Target, an OmpA-like domain-containing protein from bacteria: MIGGLAGAAIGGGIGYKLDQQAKELQQIKDAEVRREEDRLVVTMSEAILFDLNSTALKSGAKQQLEKMAEVMVRYPENDILVTGHTDNTGSEKYNQDLSERRAKAVKNYLVLKGISARRITSMGFGETMPVASNATPEGRQKNRRVEIEIKPRQQPAS
Starting design, a nanobody: QVQLQESGGGLVQAGGSLRLSCTVSGRTFSNYIMGWFRQAAGKGREFVAAMRWSDGRTYHTDSVKGRFTISKDSAKNTMYLQMNSLKPEDTAVYYCAHGALVRSGGRPSPLVNWGQGTQVTVSS

Structure prediction before any mutation:
């Protein structure tokens, strides 16, 4: 019964803030939120974000990303990494370029909506980081995605 | 578990060269990408170059193509960035990054780890 802060299993305030941020982000339509040990990962499918082979954001996706940015500005202690991913159809070079441009498009929109550029980085992985089998249409659809990682900023060595 | 250590930064005159190193230690996965990013003062972190570790395939941002070369020494688990014809606009903190596929909560996801960064300063 005595306070949980005496136990070795109790997380710090960072864990609590990530849980709070996750609850707010889970209200965003068409975004899947995962709470991991030291971060949040938000996944949005290619189909929600972009037209086929496009890097221009759909208007509905812009609305959801704006809501996401509104949450993110309230948690300034976190850095944000936007990663782009494809399935294995098309050339590796094409997929690398596409994923990089798509991740950058999402990053730029979040910056436009108030996220400090210093907090946010984008990276494309092309087809190299599948989360499901590329042998099935369903797996390929899961692989065509943008992931947004939200993690407390680590201090550099002083 | 993955630890990244950059080295090789410093001060150099415009037109000069530097070679950055990034040594990877700890547990890694077979399907991963190593990359270099840079961050100039007051700006966001931007992509410079990347390599798929398994086959050595490389990618470069357009602004460094032809001037920077990424390579590896698999025996030392070390990636290099050879930077030639350096310009003042190349001044930044350079970060090594490692991206690998992991499982979390039973679901696969990418994991990206960053090094501490190494300062490159190009004087005019």
């Amino acid at each position: 019964m005595i306070g949980g802060l005496a136990g070795a299993a109790i997380g710090g305030g960072i864990g609590y803030k990530l849980d709070q941020q996750a609850k707010e982000l889970q209200q965003i339509k068409d975004a899947e939120v995962r709470r991991e040990e030291d971060r949040l990962v938000v996944t949005m499918s290619e189909a929600i974000l972009f037209d086929l082979n496009s890097t221009a954001l759909k208007s509905g996706a812009k609305q959801q990303l704006e809501k996401m940015a509104e949450v993110m500005v309230r948690y300034p202690e976190n850095d944000i990494l936007v990663t782009g991913h494809t399935d294995n159809t098309g050339s590796e070079k094409y997929n690398q370029d596409l994923s990089e441009r798509r991740a950058k498009a999402v990053k730029n929109y979040l910056v436009l909506k108030g996220i400090s550029a210093r907090r946010i980085t984008s990276m494309g992985f092309g087809e190299t980081m599948p989360v499901a089998s590329n042998a099935t249409p369903e797996g390929r659809q899961k692989n065509r995605r943008v992931e947004i990682e939200i993690k407390p900023r680590q201090q550099p060595a002083s | 578990q993955v630890q990244l250590q950059e080295s090789g930064g410093g001060l150099v005159q415009a037109g000069g060269s530097l070679r950055l190193s990034c040594t990877v230690s700890g547990r890694t996965f077979s399907n991963y990408i190593m990359g270099w990013f840079r961050q100039a003062a007051g700006k966001g972190r931007e992509f410079v170059a990347a390599m798929r570790w398994s086959d050595g395939r490389t990618y470069h941002t357009d602004s460094v193509k032809g001037r920077f070369t990424i390579s590896k020494d698999s025996a030392k688990n070390t990636m290099y960035l050879q930077m030639n014809s350096l310009k003042p606009e190349d001044t930044a903190v350079y970060y090594c990054a490692h991206g690998a596929l992991v499982r979390s909560g039973g679901r696969p996801s990418p994991l990206v780890n960053w090094g501490q960064g190494t300062q490159v300063t190009v004087s005019s």

Residues are numbered sequentially along each chain, not by an antibody scheme. OmpA-like domains are best known for binding the bacterial cell wall.

The modelled site on the target had three kinds of surface. A helix offered acidic E92, with K93 and Q96 close by. Neighbouring strands carried a dense mix of charges, including E32, R34, E36, R39 and E147, with D38 in a loop beside them. Between these lay a less polar patch formed by L81, F125, M129, P130 and V131.

The starting nanobody met each of them. In CDR2, R52 and R57 formed salt bridges with E92. In CDR1, I33 rested against F125 and T128, while N31 hydrogen-bonded to the backbone of T128. CDR3 did the most: L101 covered M129 and P130, R107 paired with E32, P110 lay against H85 and E147, and V112 sat on L81 and F125.

Every structure here is computed, and so is every effect on binding, which was judged from how a structure prediction model scored the interface; nothing was measured. The working design is the best one so far, and each new design was compared with it.

### Design 1: Y32->L + R52->H

The first design changed two binder residues. Y32, in CDR1, made only slight contact with the target's M129. R52, in CDR2, held a salt bridge with E92. The pair was predicted to be destabilizing for binding, so the working design stayed as it was. The model gave no reliable placement for either new side chain. Histidine is shorter than arginine and mostly uncharged at neutral pH, so a weaker pairing with E92 may have contributed, but the two mutations were not separated.

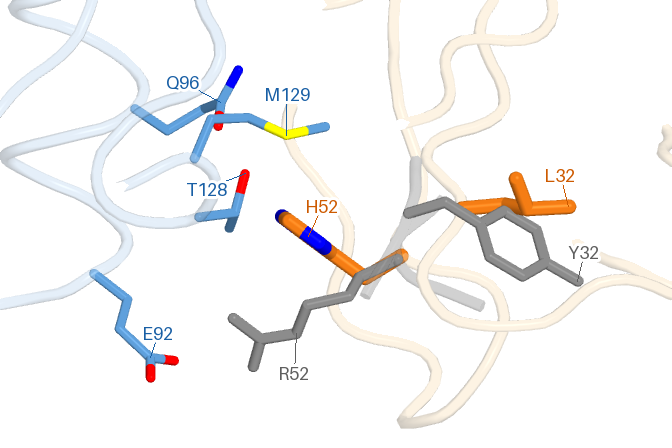
Y32->L and R52->H near target residues E92, Q96, T128 and M129, with old side chains gray, new ones orange and the target's residues blue. These views use one predicted model apiece and draw its polar contacts as dashes; the discussion ignores those that don't recur across predictions.

### Design 2: A100->V

A100 sat in CDR3, where its small side chain just reached the target's M129. The binding call for A100->V was a predicted weakening relative to the working design, and alanine was kept. No trustworthy contacts could be read for V100. Valine is bulkier, so crowding beside M129 is a reasonable guess, though no more than that.

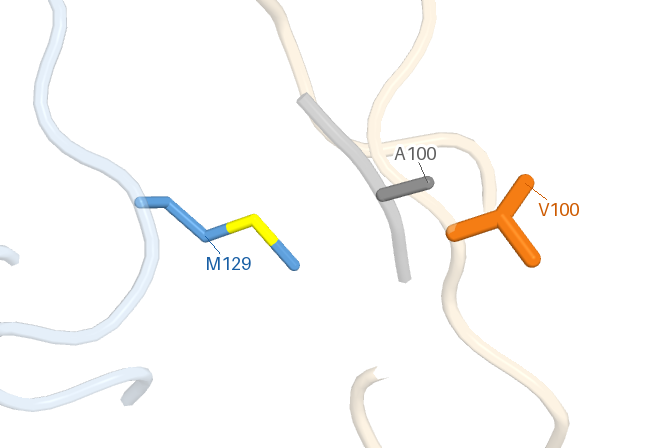
A100->V beside target residue M129.

### Design 3: P108->S

P108, in CDR3, lay against the target's V131. The thing to know about P108->S is that it was predicted to strengthen the interaction with the target, and by a large margin. It became the new working design.

S108 itself touched little, brushing R34 and V131. The gains appeared next door, where P110 now reached M129 and L111 lay against R39. The hydrogen bond from N31 to the backbone of T128 disappeared, as did the unfavourable closeness of D55 to E92, both acidic. Serine lacks proline's rigid ring, so the loop may have been freer to settle on the target.

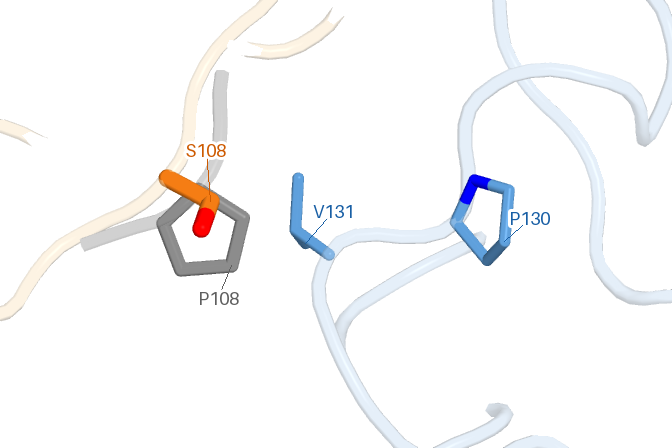
P108->S near target residues P130 and V131.

### Design 4: L101->A + V102->D

Both mutations fell in CDR3. L101 covered the target's M129, and V102 made marginal contact with R39. Binding affinity following the double mutation was predicted to be much lower, and the working design was retained. Neither new residue was placed with confidence. Alanine is much smaller than leucine and would cover less of M129, a likely cost. An aspartate near R39 might have been expected to help by charge, so the result warns against reasoning from one neighbour alone. The pair leaves the blame undivided.

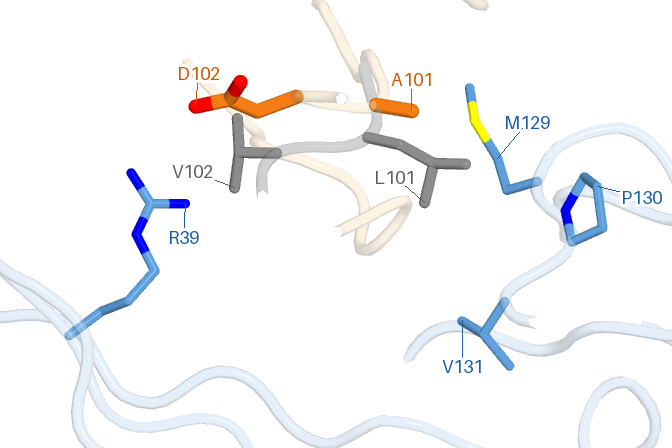
L101->A and V102->D near target residues R39, M129, P130 and V131.

### Design 5: I33->V

I33, in CDR1, nestled against the target's F125, T128 and M129. I33->V trimmed it by a single carbon while keeping it apolar. The design was predicted to be strongly destabilizing for binding and was not carried forward. The modelled complex was too uncertain to show what V33 touched. Some loss of contact would be expected from a smaller side chain, but the contacts do not explain so large a drop.

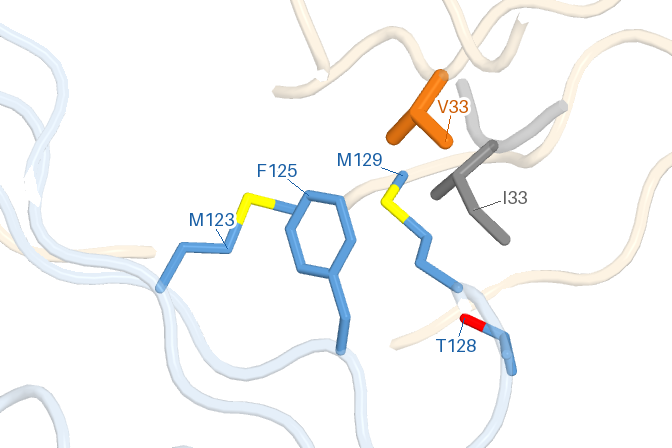
I33->V near target residues M123, F125, T128 and M129.

### Design 6: G99->K

G99, in CDR3, has no side chain and only grazed the target's M129. The mutation put a long, positively charged one there. The binding call was a predicted weakening, and a severe one, relative to the working design, which kept its glycine. K99 had no dependable position in the model. A likely reason is that the charge had to sit among F125 and M129, which offer it no partner.

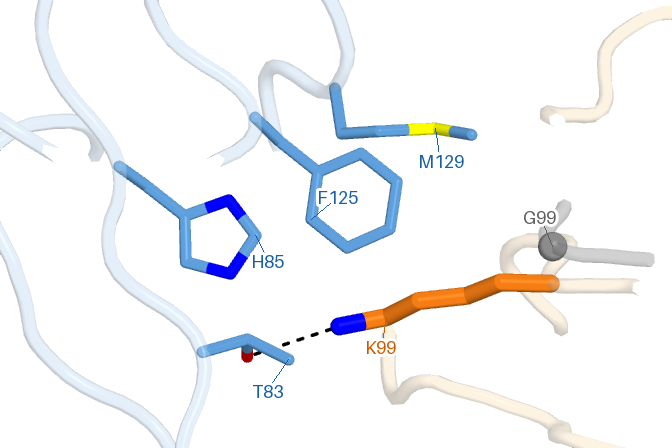
G99->K near target residues T83, H85, F125 and M129.

### Design 7: G99->I

The same glycine, still just grazing M129, was next replaced by a large apolar residue. The thing to know about G99->I is that it was predicted to leave the interaction with the target about as it was, so G99 stayed. I99 did lie against F125 and M129, but I33 lost its contact with T128. That exchange may be why the added surface brought no net gain. Set beside G99->K, it suggests that this spot tolerates apolar bulk better than charge.

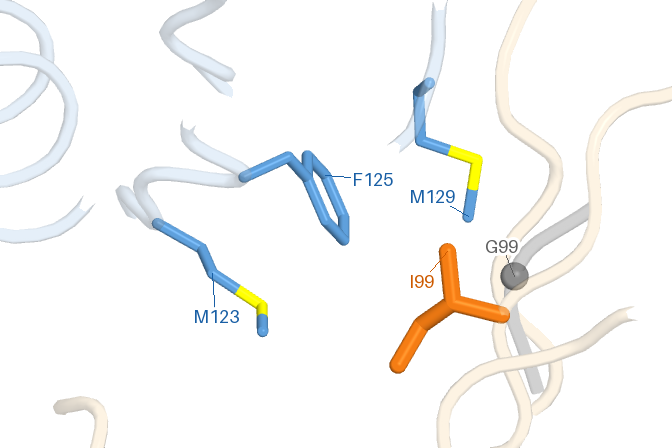
G99->I near target residues M123, F125 and M129.

### Design 8: V112->G

V112, near the end of CDR3, sat against the target's L81. V112->G removed its side chain altogether. Binding affinity following the mutation was predicted to be far lower, and valine remained. The model no longer settled on a clear arrangement here. Glycine has nothing to offer L81, so the lost apolar contact is the simplest explanation.

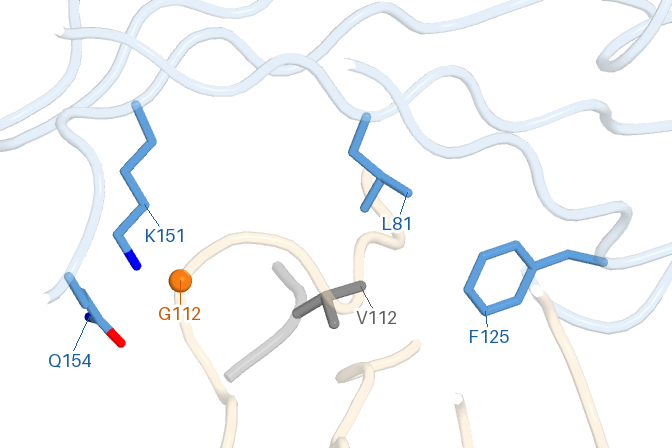
V112->G, laid onto the earlier design's pose, near target residues L81, F125, K151 and Q154.

### Design 9: L111->Q

L111, in CDR3, had come to rest against the target's R39 in the working design. L111->Q kept a similar length but made the side chain polar. It was predicted to be destabilizing for binding, and the working design did not change. Q111 still lay against R39, so the listed contacts do not account for the decline.

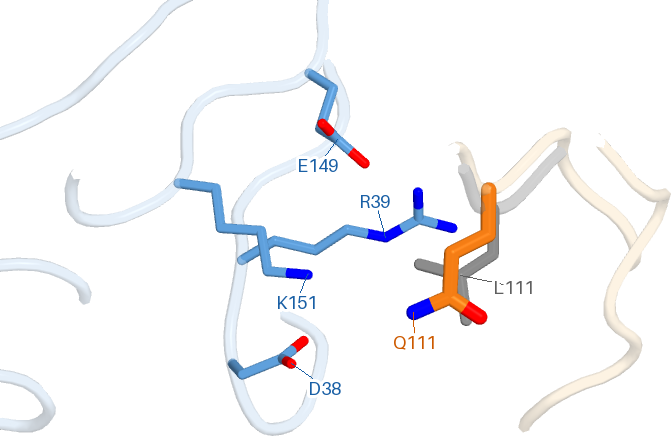
L111->Q near target residues D38, R39, E149 and K151.

### Design 10: L111->K

Position 111 was then tried with a positive charge, again in place of the leucine that touched R39. The binding call for L111->K was a predicted improvement relative to the working design, and the lysine was carried forward. K111 kept the contact with R39 and added a salt bridge to D38. That opposite charge probably outweighed the nearness of R39, which is positive like lysine. Uncharged glutamine could not have made the same pairing.

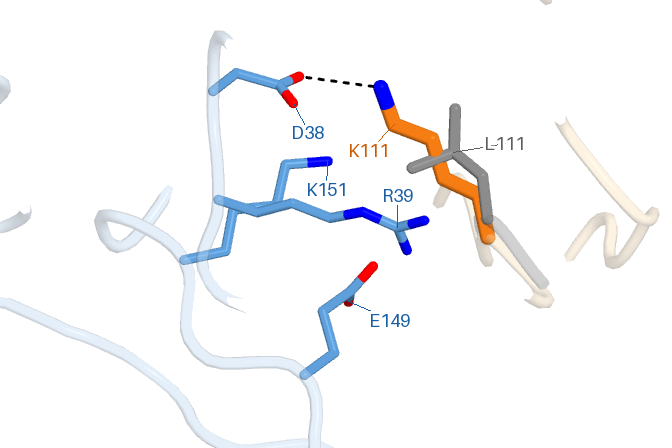
L111->K near target residues D38, R39, E149 and K151.

### Design 11: R52->W + P110->G

This design joined a CDR2 mutation to one in CDR3. R52 held its salt bridge with E92 and also touched T128. P110 made a backbone hydrogen bond to R39 and lay against H85, M129 and E147. The thing to know about R52->W + P110->G is that it was predicted to weaken the interaction with the target greatly, and neither mutation was kept. No contacts could be assigned to W52 or G110. Tryptophan cannot replace arginine's charge opposite E92, and glycine gives up the side chain at 110. Either loss could matter, and the design does not tell them apart.

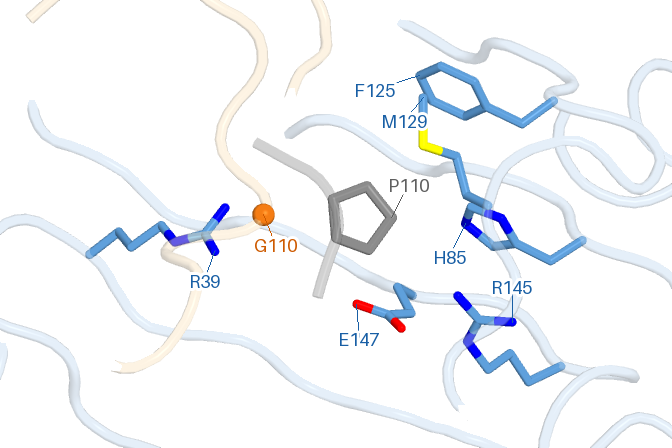
P110->G, laid onto the earlier design's pose, near target residues R39, H85, F125, M129, R145 and E147.

### Design 12: R57->K + L101->H

R57, in CDR2, formed a salt bridge with E92, and L101, in CDR3, covered M129. Binding affinity following R57->K + L101->H was predicted to be far lower, so the working design stood. Both new residues lacked a confident placement. Lysine preserves the positive charge, whereas histidine puts a polar ring where an apolar chain had been. That makes L101->H the more suspect change, but the pair cannot prove it.

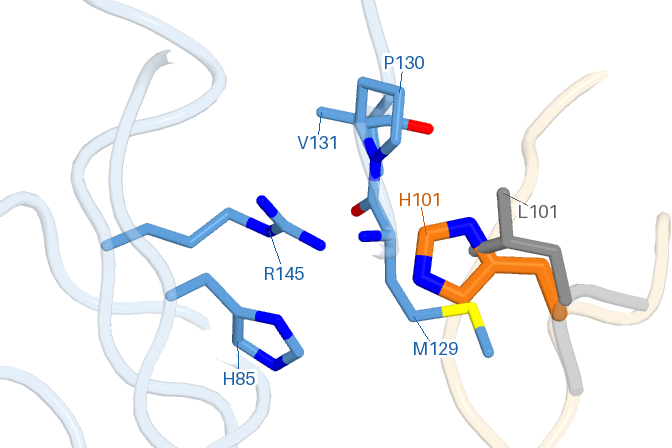
L101->H near target residues H85, M129, P130, V131 and R145.

### Design 13: I33->T

I33, now touching F125 and T128, was replaced by threonine, which is smaller and partly polar. I33->T was predicted to be roughly neutral for binding, and isoleucine was kept. T33 held on to F125 but lost T128. Valine is close to threonine in size, yet it had fared far worse here, before L111->K was in place. The contacts do not explain the difference.

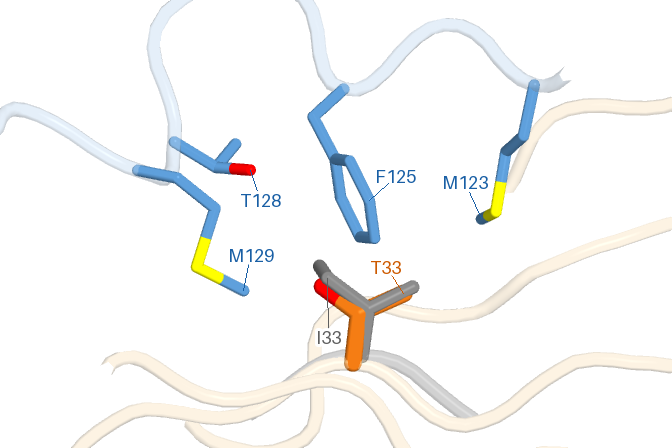
I33->T near target residues M123, F125, T128 and M129.

### Design 14: S108->K + P110->V

Both mutations lay in CDR3. S108 made only light contact with R34 and V131, while P110 had its backbone hydrogen bond to R39 and its contacts with H85, M129 and E147. The binding call for the pair was a predicted improvement relative to the working design, and both were carried forward.

K108 now lay along V131. V110 kept the backbone hydrogen bond to R39, gained another to E147, and touched F125 as well as H85 and M129. One less welcome change was that the binder's K65 came near the target's K93, which has the same charge. The added apolar contact at F125 may have helped, but the credit belongs to the pair.

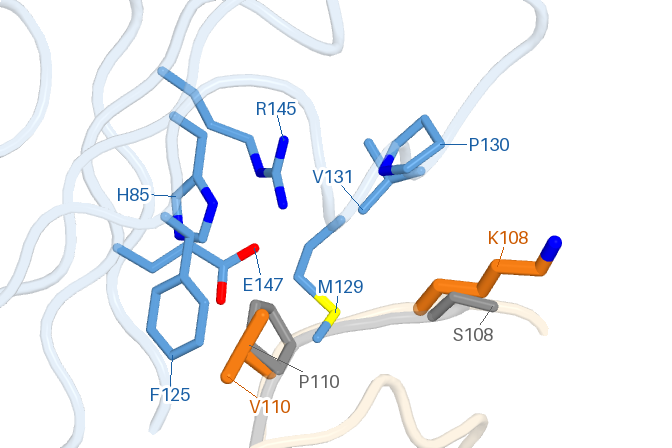
S108->K and P110->V near target residues H85, F125, M129, P130, V131, R145 and E147.

### Design 15: I33->Y + L101->E

The last design returned to two familiar positions. I33 touched F125, T128 and M129, and L101 covered M129. The thing to know about I33->Y + L101->E is that it was predicted to weaken the interaction with the target severely, so neither was kept. Y33 and E101 reached the same target residues as before, so lost contacts are not the explanation. K111 also drifted near the target's K151, another positive charge. Glutamate's charge against M129 is a plausible fault, but tyrosine was not tested alone.

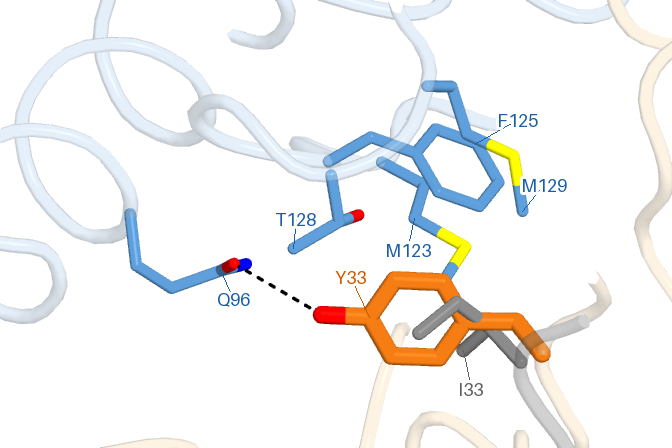
I33->Y near target residues M123, Q96, F125, T128 and M129.

### The final design

The overall best was design 14, which carries P108->K, P110->V and L111->K relative to the start and was predicted to bind far better than it.

Final design: QVQLQESGGGLVQAGGSLRLSCTVSGRTFSNYIMGWFRQAAGKGREFVAAMRWSDGRTYHTDSVKGRFTISKDSAKNTMYLQMNSLKPEDTAVYYCAHGALVRSGGRKSVKVNWGQGTQVTVSS

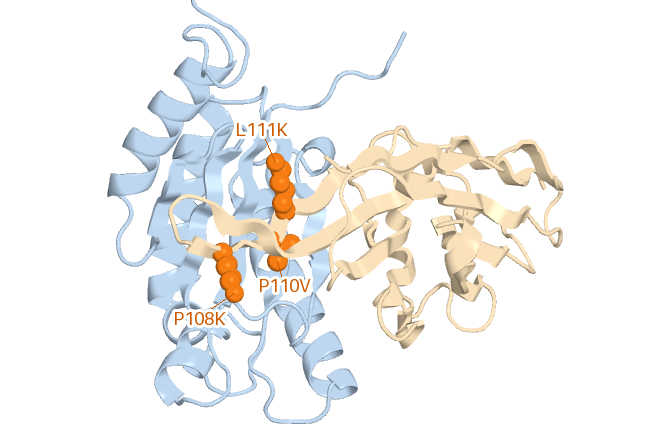
The whole final complex, with the target pale blue, the binder pale orange and the side chains that differ from the start shown as orange spheres.

### What this target wants from a binder

The predictions favor a binder that matches charges at the edges of the site and stays apolar at its centre. Opposite E92, they favor arginine at 52 and 57. Every design that replaced either one scored worse, though always alongside another mutation. Opposite D38, they favor lysine at 111, the clearest lesson of the series, because leucine and glutamine were both tried there and neither was as good.

Around F125, M129 and L81, the predictions favor apolar side chains. V112 should keep its bulk against L81. L101 is best left as leucine, since alanine, histidine and glutamate all appeared in much weaker designs, though never alone. Position 99 should avoid lysine, while glycine and isoleucine scored about equally. A100 is better left small. Position 33 is less clear: isoleucine and threonine were nearly equal, yet valine scored far worse.

In the stretch of CDR3 facing V131 and R39, proline at 108 is best avoided. Serine was a large improvement on its own, and lysine at 108 with valine at 110 added more as a pair. The things to avoid, then, are unpartnered charge against the apolar patch, lost side chains at 112 and probably at 101, and any exchange that gives up the positive charge facing E92.